# Reworking a nanobody against a Capnocytophaga TonB-dependent receptor

The surface this nanobody covers is a mix of greasy and strongly basic. Target strands supply Leu44, Val56, Val59, Phe92 and Tyr93, interleaved with Arg57, Arg94 and Arg96. Helical Asp14, Phe17 and Tyr18 sit at one side, and Arg90 lies in a loop. The target is a TonB-dependent receptor from Capnocytophaga, possibly only one domain of it; such receptors generally import nutrients across the bacterial outer membrane.

Target sequence: MFVQCKDVNARERDACFYDFFSQYIKQSILKSPYKELEGEATLLFSVEKDGSVALVRCVASSLYIRKEVQRTMDQFPKLIPAQQWGKPVRYFYRCRIRLN

Starting nanobody: QVQLVESGGGLVQTGGSLRLSCAASGRTSSLYDMGWFRQAPGKEREFVSSIDLDYGDTFYANSVKGRFTISRDNAKNTVYLQMNSLKAEDTAVYYCAAGNPDQFALNSPSNYLYWGQGTQVTVSS

In silico complex, binder last:
Amino acid sequence: MFVQCKDVNARERDACFYDFFSQYIKQSILKSPYKELEGEATLLFSVEKDGSVALVRCVASSLYIRKEVQRTMDQFPKLIPAQQWGKPVRYFYRCRIRLN
Amino acid sequence: QVQLVESGGGLVQTGGSLRLSCAASGRTSSLYDMGWFRQAPGKEREFVSSIDLDYGDTFYANSVKGRFTISRDNAKNTVYLQMNSLKAEDTAVYYCAAGNPDQFALNSPSNYLYWGQGTQVTVSS
Repeated sequence: MFVQCKDVNARERDACFYDFFSQYIKQSILKSPYKELEGEATLLFSVEKDGSVALVRCVASSLYIRKEVQRTMDQFPKLIPAQQWGKPVRYFYRCRIRLN
Repeated sequence: QVQLVESGGGLVQTGGSLRLSCAASGRTSSLYDMGWFRQAPGKEREFVSSIDLDYGDTFYANSVKGRFTISRDNAKNTVYLQMNSLKAEDTAVYYCAAGNPDQFALNSPSNYLYWGQGTQVTVSS
């Protein structure tokens, strides 16, 4: 969970997380101001009990997008792990990203 | 438009095993995920395991990893949960769930559109 989502109620936390996560990935992929990058990616990943982020699978429309997703995920900062019964738990996510 | 039917629940002693089945029927070609949740009295519904129907990836809650195995039979649209080394804390109603939208959190019950009726698993000492 991103720190910006810490005080959001439980019903809205997943939507908040998705919004910040997808923007983080998009911003990390987009590097050239004179190249319009088109494509899409589907990421399956976990946030571990210690907050580390691990990519499970990336299906992308191009090799460039897949490589940039992998690089971004390898360097992803630790997040606040999900909680259940007051204990950290591993959470699994699907995030579908479209680049225009 | 998808129906899910669970079976295989029952009473078992600590250390025992059970195998749950979930048969999906109807418009199953639109499903992306199937999985299992459980709910003990007075507690929230808890994620147990799921399988990604497109890629075959499997996911487990920490409390069941190494003891439970999810699998599928695509020819029958059936998902199985093999539960080994059962503990008293595994006592719950187990629900099969399925979804097809862009889901963000696979552990969240609110992301699943279809649910079965539940099957009771009771682990006694």

Residues are numbered sequentially along each chain, not by an antibody scheme. The structures were computed, and so was every verdict on binding; nobody measured an affinity.

In the starting model, binder Asp33 (CDR1) and Asp52 (CDR2) paired with target Arg94, Asp57 (CDR2) with Arg57, and Asp102 (CDR3) with Arg96. Binder Tyr55 and Phe59 covered the greasy patches from CDR2, while Phe104, Leu106 and Asn107 did much of the work in CDR3. Each round below was compared with the parent sequence, meaning the best design up to that point.

## Round 1: Ala105→Asn

This substitution was in CDR3. Think of Ala105→Asn as a predicted upgrade to binding, of plain size. Ala105 had rested on target Tyr91 and Tyr93. Asn105 kept both contacts and added a hydrogen bond with target Asp14. A polar side chain probably suited this spot because it could satisfy that acid. Asn105 was carried forward into the parent sequence.

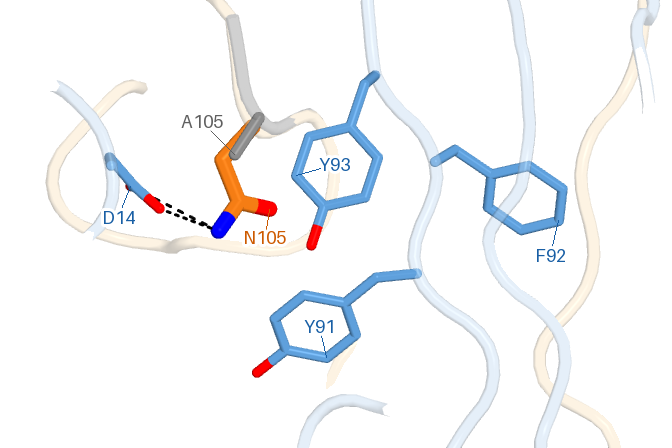
Close-up of Ala105→Asn with target residues Asp14, Tyr91, Phe92 and Tyr93 (old side chain gray, new one orange, target blue). The close-ups each come from a single predicted structure, whose polar contacts are dashed; the text goes by what most predictions agree on, which may be fewer bonds.

## Round 2: Asp57→Tyr with Asn107→Arg

One change was in CDR2, the other in CDR3. There was reason to expect that Asp57→Tyr plus Asn107→Arg would make binding to the target much weaker. Asp57 had formed a salt bridge with target Arg57, and Asn107's side chain had hydrogen-bonded to the backbone of Arg90 and Phe92. The model could not place either replacement reliably. Losing an acid beside one arginine and adding a positive charge near another may both have hurt, but the pair could not be separated here. The parent sequence stayed.

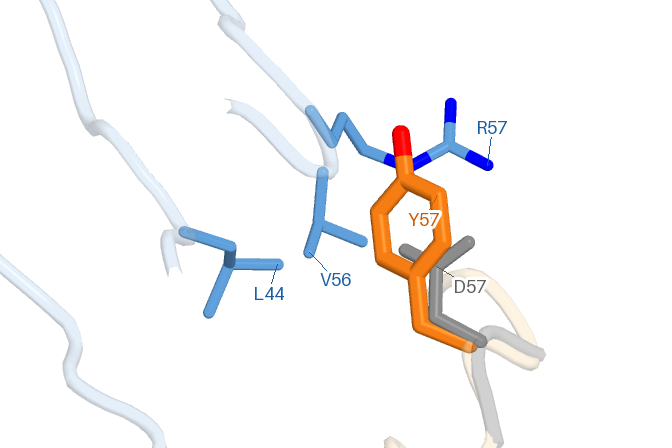
Close-up of Asp57→Tyr, laid onto the earlier design's pose, with target residues Leu44, Val56 and Arg57.

## Round 3: Phe59→Asp

This was a CDR2 position. Carrying Phe59→Asp, the binder was, in relation to the parent sequence, severely impaired in predicted binding. Phe59 had covered target Val56 and Phe92; Asp59 had no dependable placement. A charged side chain is likely a poor substitute for an aromatic ring against nonpolar neighbors. The substitution was dropped.

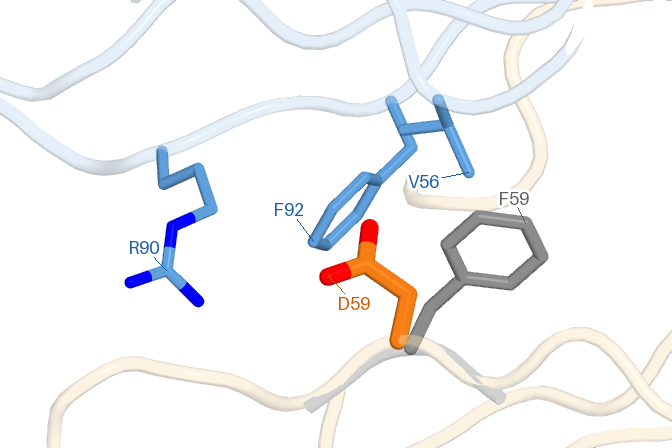
Close-up of Phe59→Asp, laid onto the earlier design's pose, with target residues Val56, Arg90 and Phe92.

## Round 4: Asn107→Leu

This was the CDR3 position changed in round 2, now altered alone. Result for Asn107→Leu. Predicted outcome: a large loss of affinity. Asn107 had touched target Tyr91 and hydrogen-bonded to the backbone of Arg90 and Phe92. Leu107 could not be positioned with confidence, and its side chain cannot form hydrogen bonds, which probably explains much of the loss. Asn107 was kept.

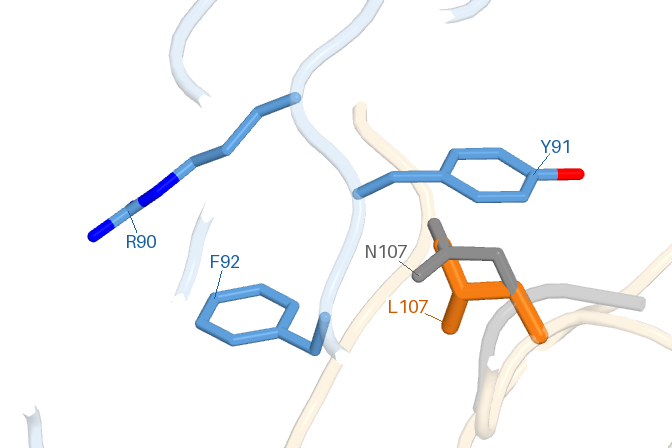
Close-up of Asn107→Leu with target residues Arg90, Tyr91 and Phe92.

## Round 5: Asn105→Arg

This substitution revisited the CDR3 residue introduced in round 1. Outcome of Asn105→Arg: predicted to destabilize the complex with the target strongly. Asn105's hydrogen bond with Asp14 and its contacts with Tyr91 and Tyr93 gave way to an arginine with no trustworthy pose. Opposite charge alone might have favored Arg near Asp14, so the larger side chain was perhaps the problem. The parent sequence kept Asn105.

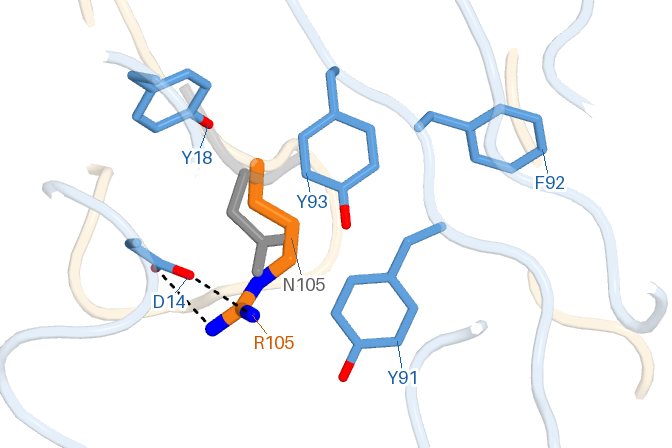
Close-up of Asn105→Arg with target residues Asp14, Tyr18, Tyr91, Phe92 and Tyr93.

## Round 6: Phe104→Tyr

This was a CDR3 residue. Looking at Phe104→Tyr, the predicted binding verdict was unfavorable, though not drastically so. Phe104 had nestled among target Phe17, Tyr18, Phe45, Tyr93 and Cys95, among others. Tyr104 kept the backbone pairing with Arg94 and gained a backbone hydrogen bond to Tyr18, but the side-chain packing disappeared. The extra hydroxyl was probably unwelcome in such a largely nonpolar setting. A new hydrogen bond between binder Asn111 and target Asp14 did not make up for it. Phe104 stayed.

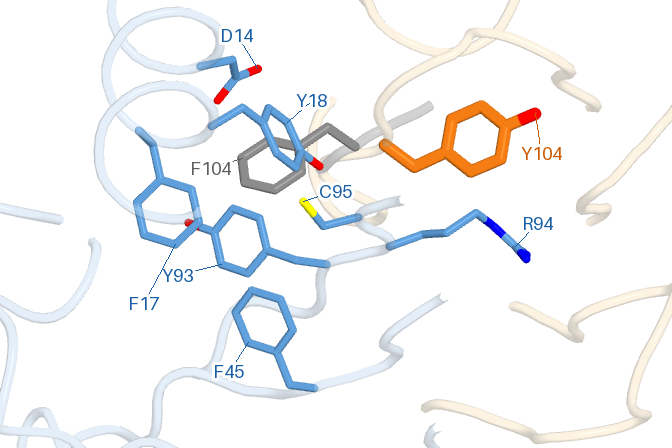
Close-up of Phe104→Tyr with target residues Asp14, Phe17, Tyr18, Phe45, Tyr93, Arg94 and Cys95.

## Round 7: Leu106→Trp

This was another CDR3 position. Think of Leu106→Trp as a large predicted downgrade to binding. Leu106 had lain against target Phe92, Tyr93 and Arg94 while its backbone paired with that of Phe92. No convincing pose emerged for Trp106. Both residues are nonpolar, so the added bulk was the likelier fault. Leu106 was retained.

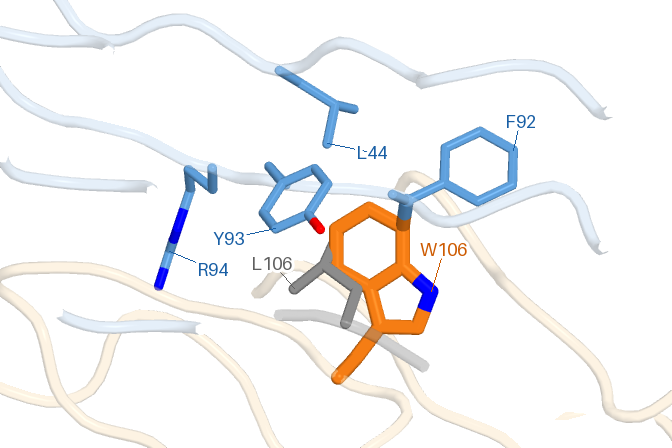
Close-up of Leu106→Trp with target residues Leu44, Phe92, Tyr93 and Arg94.

## Round 8: Tyr55→Asp

This was a CDR2 position. There was reason to expect that Tyr55→Asp would make binding to the target much weaker. Tyr55 had covered target Arg57 and Val59. Asp55 gained a salt bridge with Arg57 but lost Val59, and binder Phe59 let go of Val56. The new charge pair apparently could not repay the lost aromatic surface. Tyr55 remained in the parent sequence.

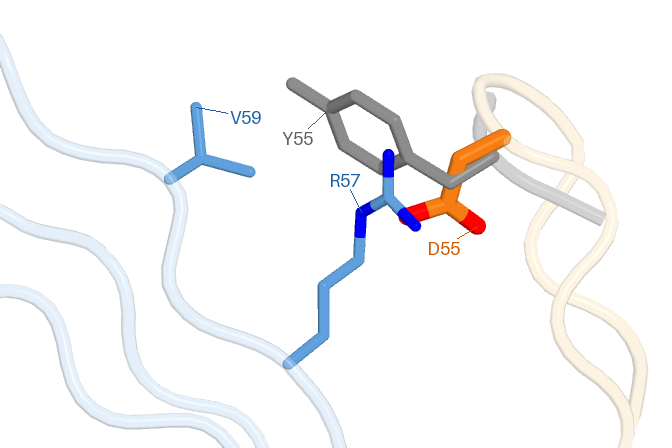
Close-up of Tyr55→Asp with target residues Arg57 and Val59.

## Round 9: Asn107→Ile

Here was a second nonpolar choice at this CDR3 position. Carrying Asn107→Ile, the binder was, in relation to the parent sequence, heavily impaired in predicted binding. Ile107 still touched target Tyr91, but the hydrogen bonds to the backbone of Arg90 and Phe92 were gone. As with leucine, the inability to hydrogen-bond was the probable cause. Asn107 stayed again.

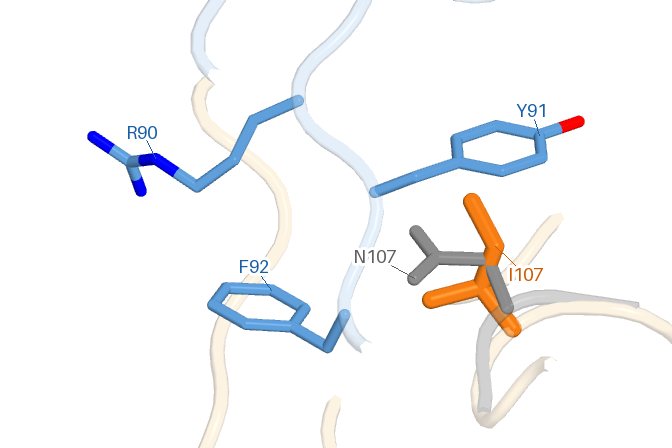
Close-up of Asn107→Ile with target residues Arg90, Tyr91 and Phe92.

## Round 10: Asp102→Phe

This substitution was in CDR3. Result for Asp102→Phe. Predicted outcome: about no change in affinity. Asp102 had made a salt bridge with target Arg96, whereas Phe102 found no lasting partner. That ion pair therefore seemed to add little overall, perhaps because charged groups must shed water to meet. The parent sequence was left as it was.

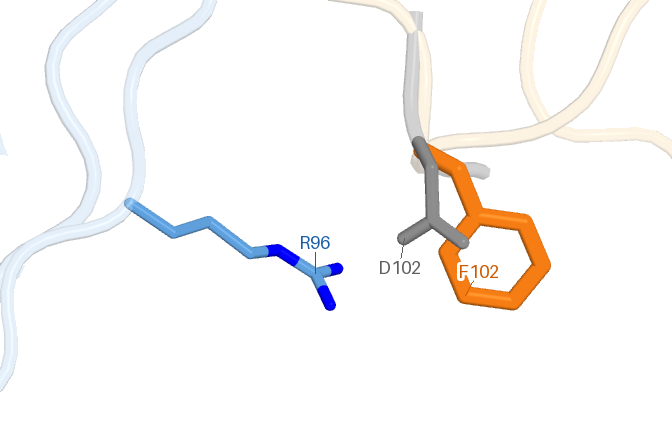
Close-up of Asp102→Phe with target residue Arg96.

## Round 11: Phe59→Ile with Asn107→Arg

This round joined a CDR2 change to a CDR3 one. Outcome of Phe59→Ile plus Asn107→Arg: predicted to destabilize the complex with the target strongly. Phe59's contacts with Val56 and Phe92, and Asn107's with Arg90, Tyr91 and Phe92, were replaced by side chains the model could not place. Arg107 would bring like charge near target Arg90, a plausible penalty, but the share due to Ile59 was unknown. Neither was adopted.

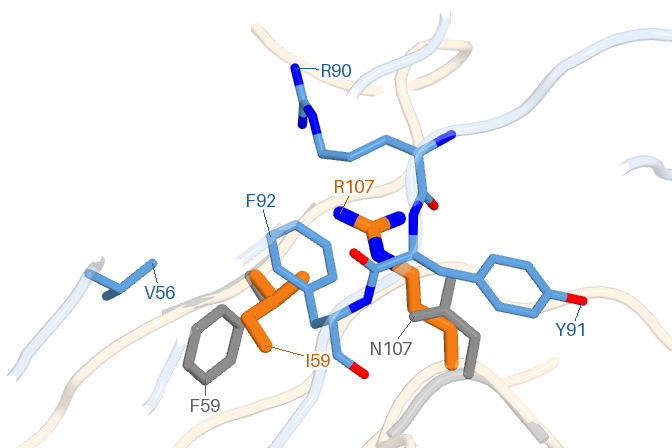
Close-up of Asn107→Arg and Phe59→Ile, laid onto the earlier design's pose, with target residues Val56, Arg90, Tyr91 and Phe92.

## Round 12: Asn105→Tyr

This was the CDR3 position from rounds 1 and 5. Looking at Asn105→Tyr, the predicted binding verdict was strongly unfavorable. Asn105 had engaged Asp14, Tyr91 and Tyr93 on the target; Tyr105 had no reliable placement. Like arginine, tyrosine is much larger than asparagine, so limited room remained a reasonable inference. Asn105 was kept.

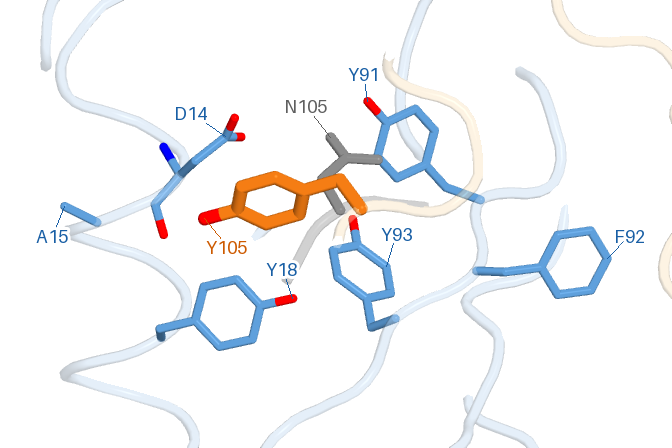
Close-up of Asn105→Tyr with target residues Asp14, Ala15, Tyr18, Tyr91, Phe92 and Tyr93.

## Round 13: Asp33→Thr

This substitution was in CDR1. Think of Asp33→Thr as a large predicted upgrade to binding. Asp33 had formed a salt bridge with target Arg94, while Thr33 had no steady contact. Binder Asp52 still paired with Arg94, so removing a neighboring negative charge may have eased repulsion. Asp52 and Asp57 also gained contact with Leu44, though Phe104 lost some packing, so the contacts alone did not fully explain the size of the gain. Thr33 joined Asn105 in the parent sequence.

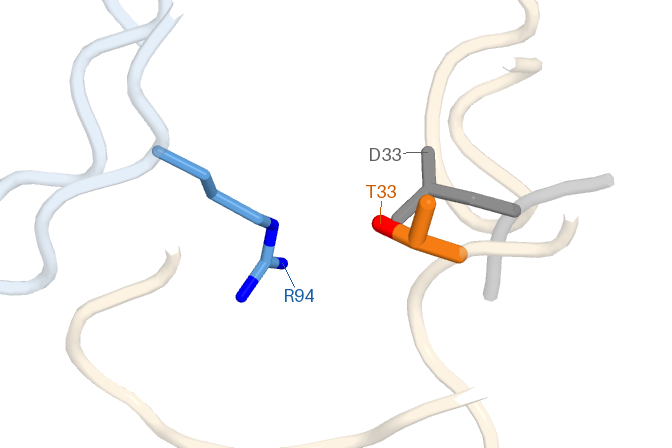
Close-up of Asp33→Thr with target residue Arg94.

## Round 14: Asp57→Tyr

This CDR2 change, first seen in round 2, was now made alone. There was reason to expect that Asp57→Tyr would make binding to the target weaker. Tyr57 kept Asp57's contacts with Leu44, Val56 and Arg57 but not the salt bridge with Arg57. Loss of that charge pairing was the likely reason. Asp57 stayed.

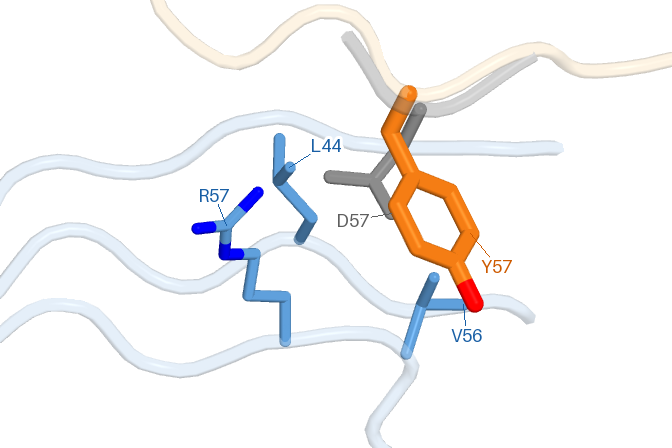
Close-up of Asp57→Tyr with target residues Leu44, Val56 and Arg57.

## Round 15: Asp57→Tyr with Gln103→Val

The same CDR2 change was paired with one in CDR3. Carrying Asp57→Tyr and Gln103→Val, the binder was, in relation to the parent sequence, impaired in predicted binding. Tyr57 hydrogen-bonded with Arg57 but gave up the salt bridge. Gln103 had touched Tyr18 and Cys95 and hydrogen-bonded to the backbone of Arg96; Val103 only grazed Arg94. Tyr57's loss of charge pairing, already unfavorable alone, probably contributed, but Val103's share was unclear. Neither was carried forward.

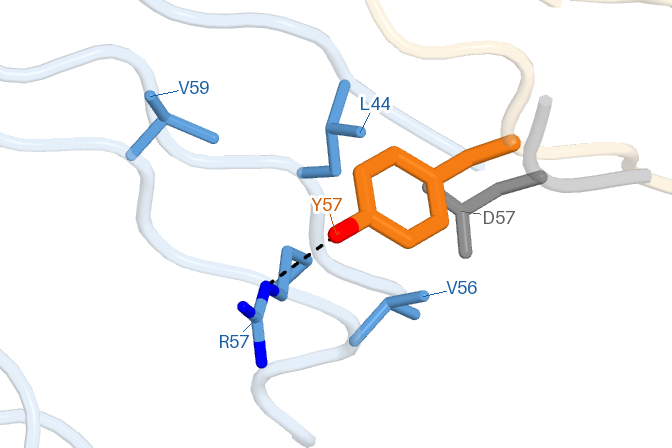
Close-up of Asp57→Tyr with target residues Leu44, Val56, Arg57 and Val59.

## Round 16: Asp52→Ser

This was a CDR2 position. Result for Asp52→Ser. Predicted outcome: about no change in affinity. Asp52 had touched Leu44 and formed a salt bridge with Arg94; Ser52 made only slight contact with either. As with Asp102, the charge pair seemed to bring little net benefit. Asp52 stayed in the parent sequence.

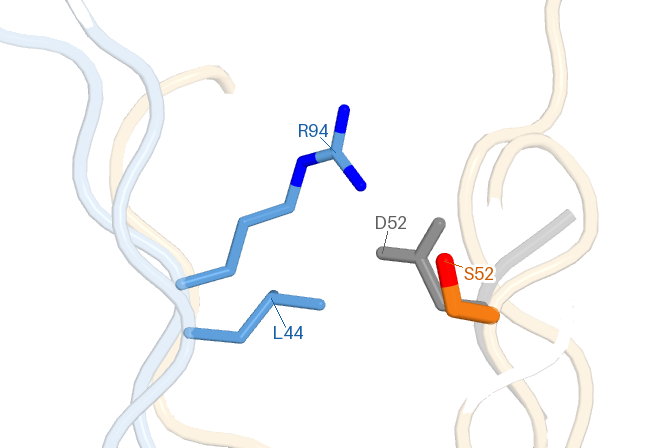
Close-up of Asp52→Ser with target residues Leu44 and Arg94.

## Round 17: Asn100→Gly with Gln103→Val

Both substitutions were in CDR3. Outcome of Asn100→Gly plus Gln103→Val: predicted to stabilize the complex with the target by a large margin. Residue 100 had no steady target contact before or after. Val103 gave up Gln103's contacts with Tyr18, Cys95 and the Arg96 backbone, yet Phe104 regained Phe17, Tyr18 and Tyr93. That recovered aromatic packing may have mattered, but the two changes could not be credited separately. Both entered the parent sequence.

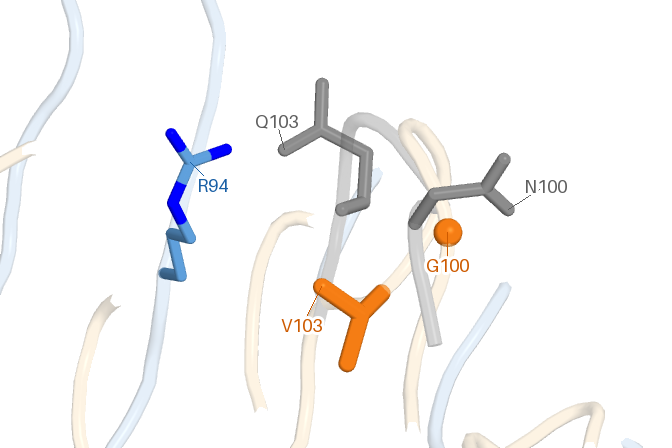
Close-up of Gln103→Val and Asn100→Gly, the old binder laid onto the new pose, with target residue Arg94.

## Round 18: Asn111→Ile

This substitution was in CDR3. Looking at Asn111→Ile, the predicted binding verdict was unfavorable. Asn111 had hydrogen-bonded with target Asp14; Ile111 cannot do so through its side chain and had no steady contact. That lost polar partner probably outweighed new packing by Phe104 on Phe45 and by Asp57 on Val56. Asn111 was kept.

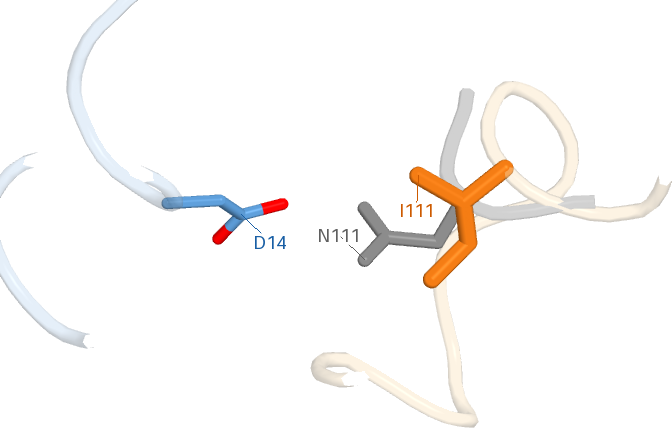
Close-up of Asn111→Ile with target residue Asp14.

## Round 19: Tyr32→Thr

This was a CDR1 position. Think of Tyr32→Thr as a roughly neutral edit for predicted binding. Both Tyr32 and Thr32 rested against target Arg94, so the aromatic ring did not appear essential. Tyr32 stayed.

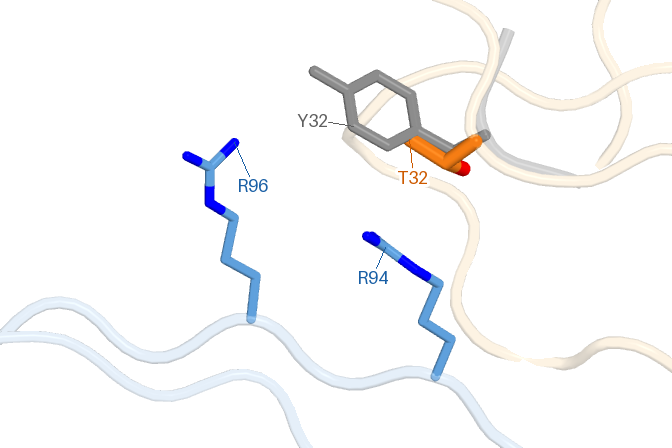
Close-up of Tyr32→Thr with target residues Arg94 and Arg96.

## The overall best

The best design was the round 17 parent sequence, carrying Thr33, Gly100, Val103 and Asn105. It was predicted to bind far better than the starting nanobody, with a confidently modelled interface.

Final nanobody: QVQLVESGGGLVQTGGSLRLSCAASGRTSSLYTMGWFRQAPGKEREFVSSIDLDYGDTFYANSVKGRFTISRDNAKNTVYLQMNSLKAEDTAVYYCAAGGPDVFNLNSPSNYLYWGQGTQVTVSS

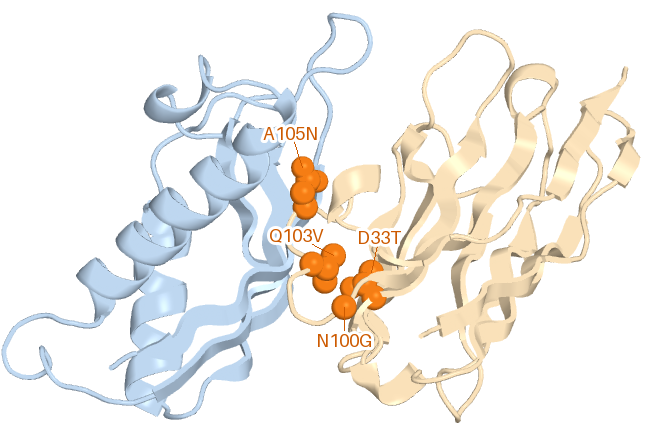
The whole final complex, target pale blue and binder pale orange, with the side chains that differ from the start as orange spheres.

## What this target wanted from a binder

The predictions favored a greasy, well-fitted core ringed by selective polar contacts. In CDR3, position 104 called for phenylalanine over tyrosine, and 106 for leucine over the bulkier tryptophan. In CDR2, Tyr55 and Phe59 supplied aromatic surface that aspartate could not replace; isoleucine at 59 was tried only alongside Arg107, so it remained unresolved.

Polar side chains mattered where they had specific partners. Asn107 reached the target backbone, and leucine and isoleucine both failed there. Arginine also failed, though only in combinations. Asn105 and Asn111 met Asp14, with 105 favoring asparagine over alanine and tolerating neither arginine nor tyrosine.

The arginines did not reward every acid equally. Asp57 was worth keeping opposite Arg57, but Asp52 and Asp102 looked replaceable, and Asp33 was better as threonine. The Gly100 and Val103 pair was favored together, with their separate merits unknown. The predictions therefore advised against oversized side chains at 105 and 106, charge in place of the CDR2 aromatics, and acids added merely because an arginine was nearby.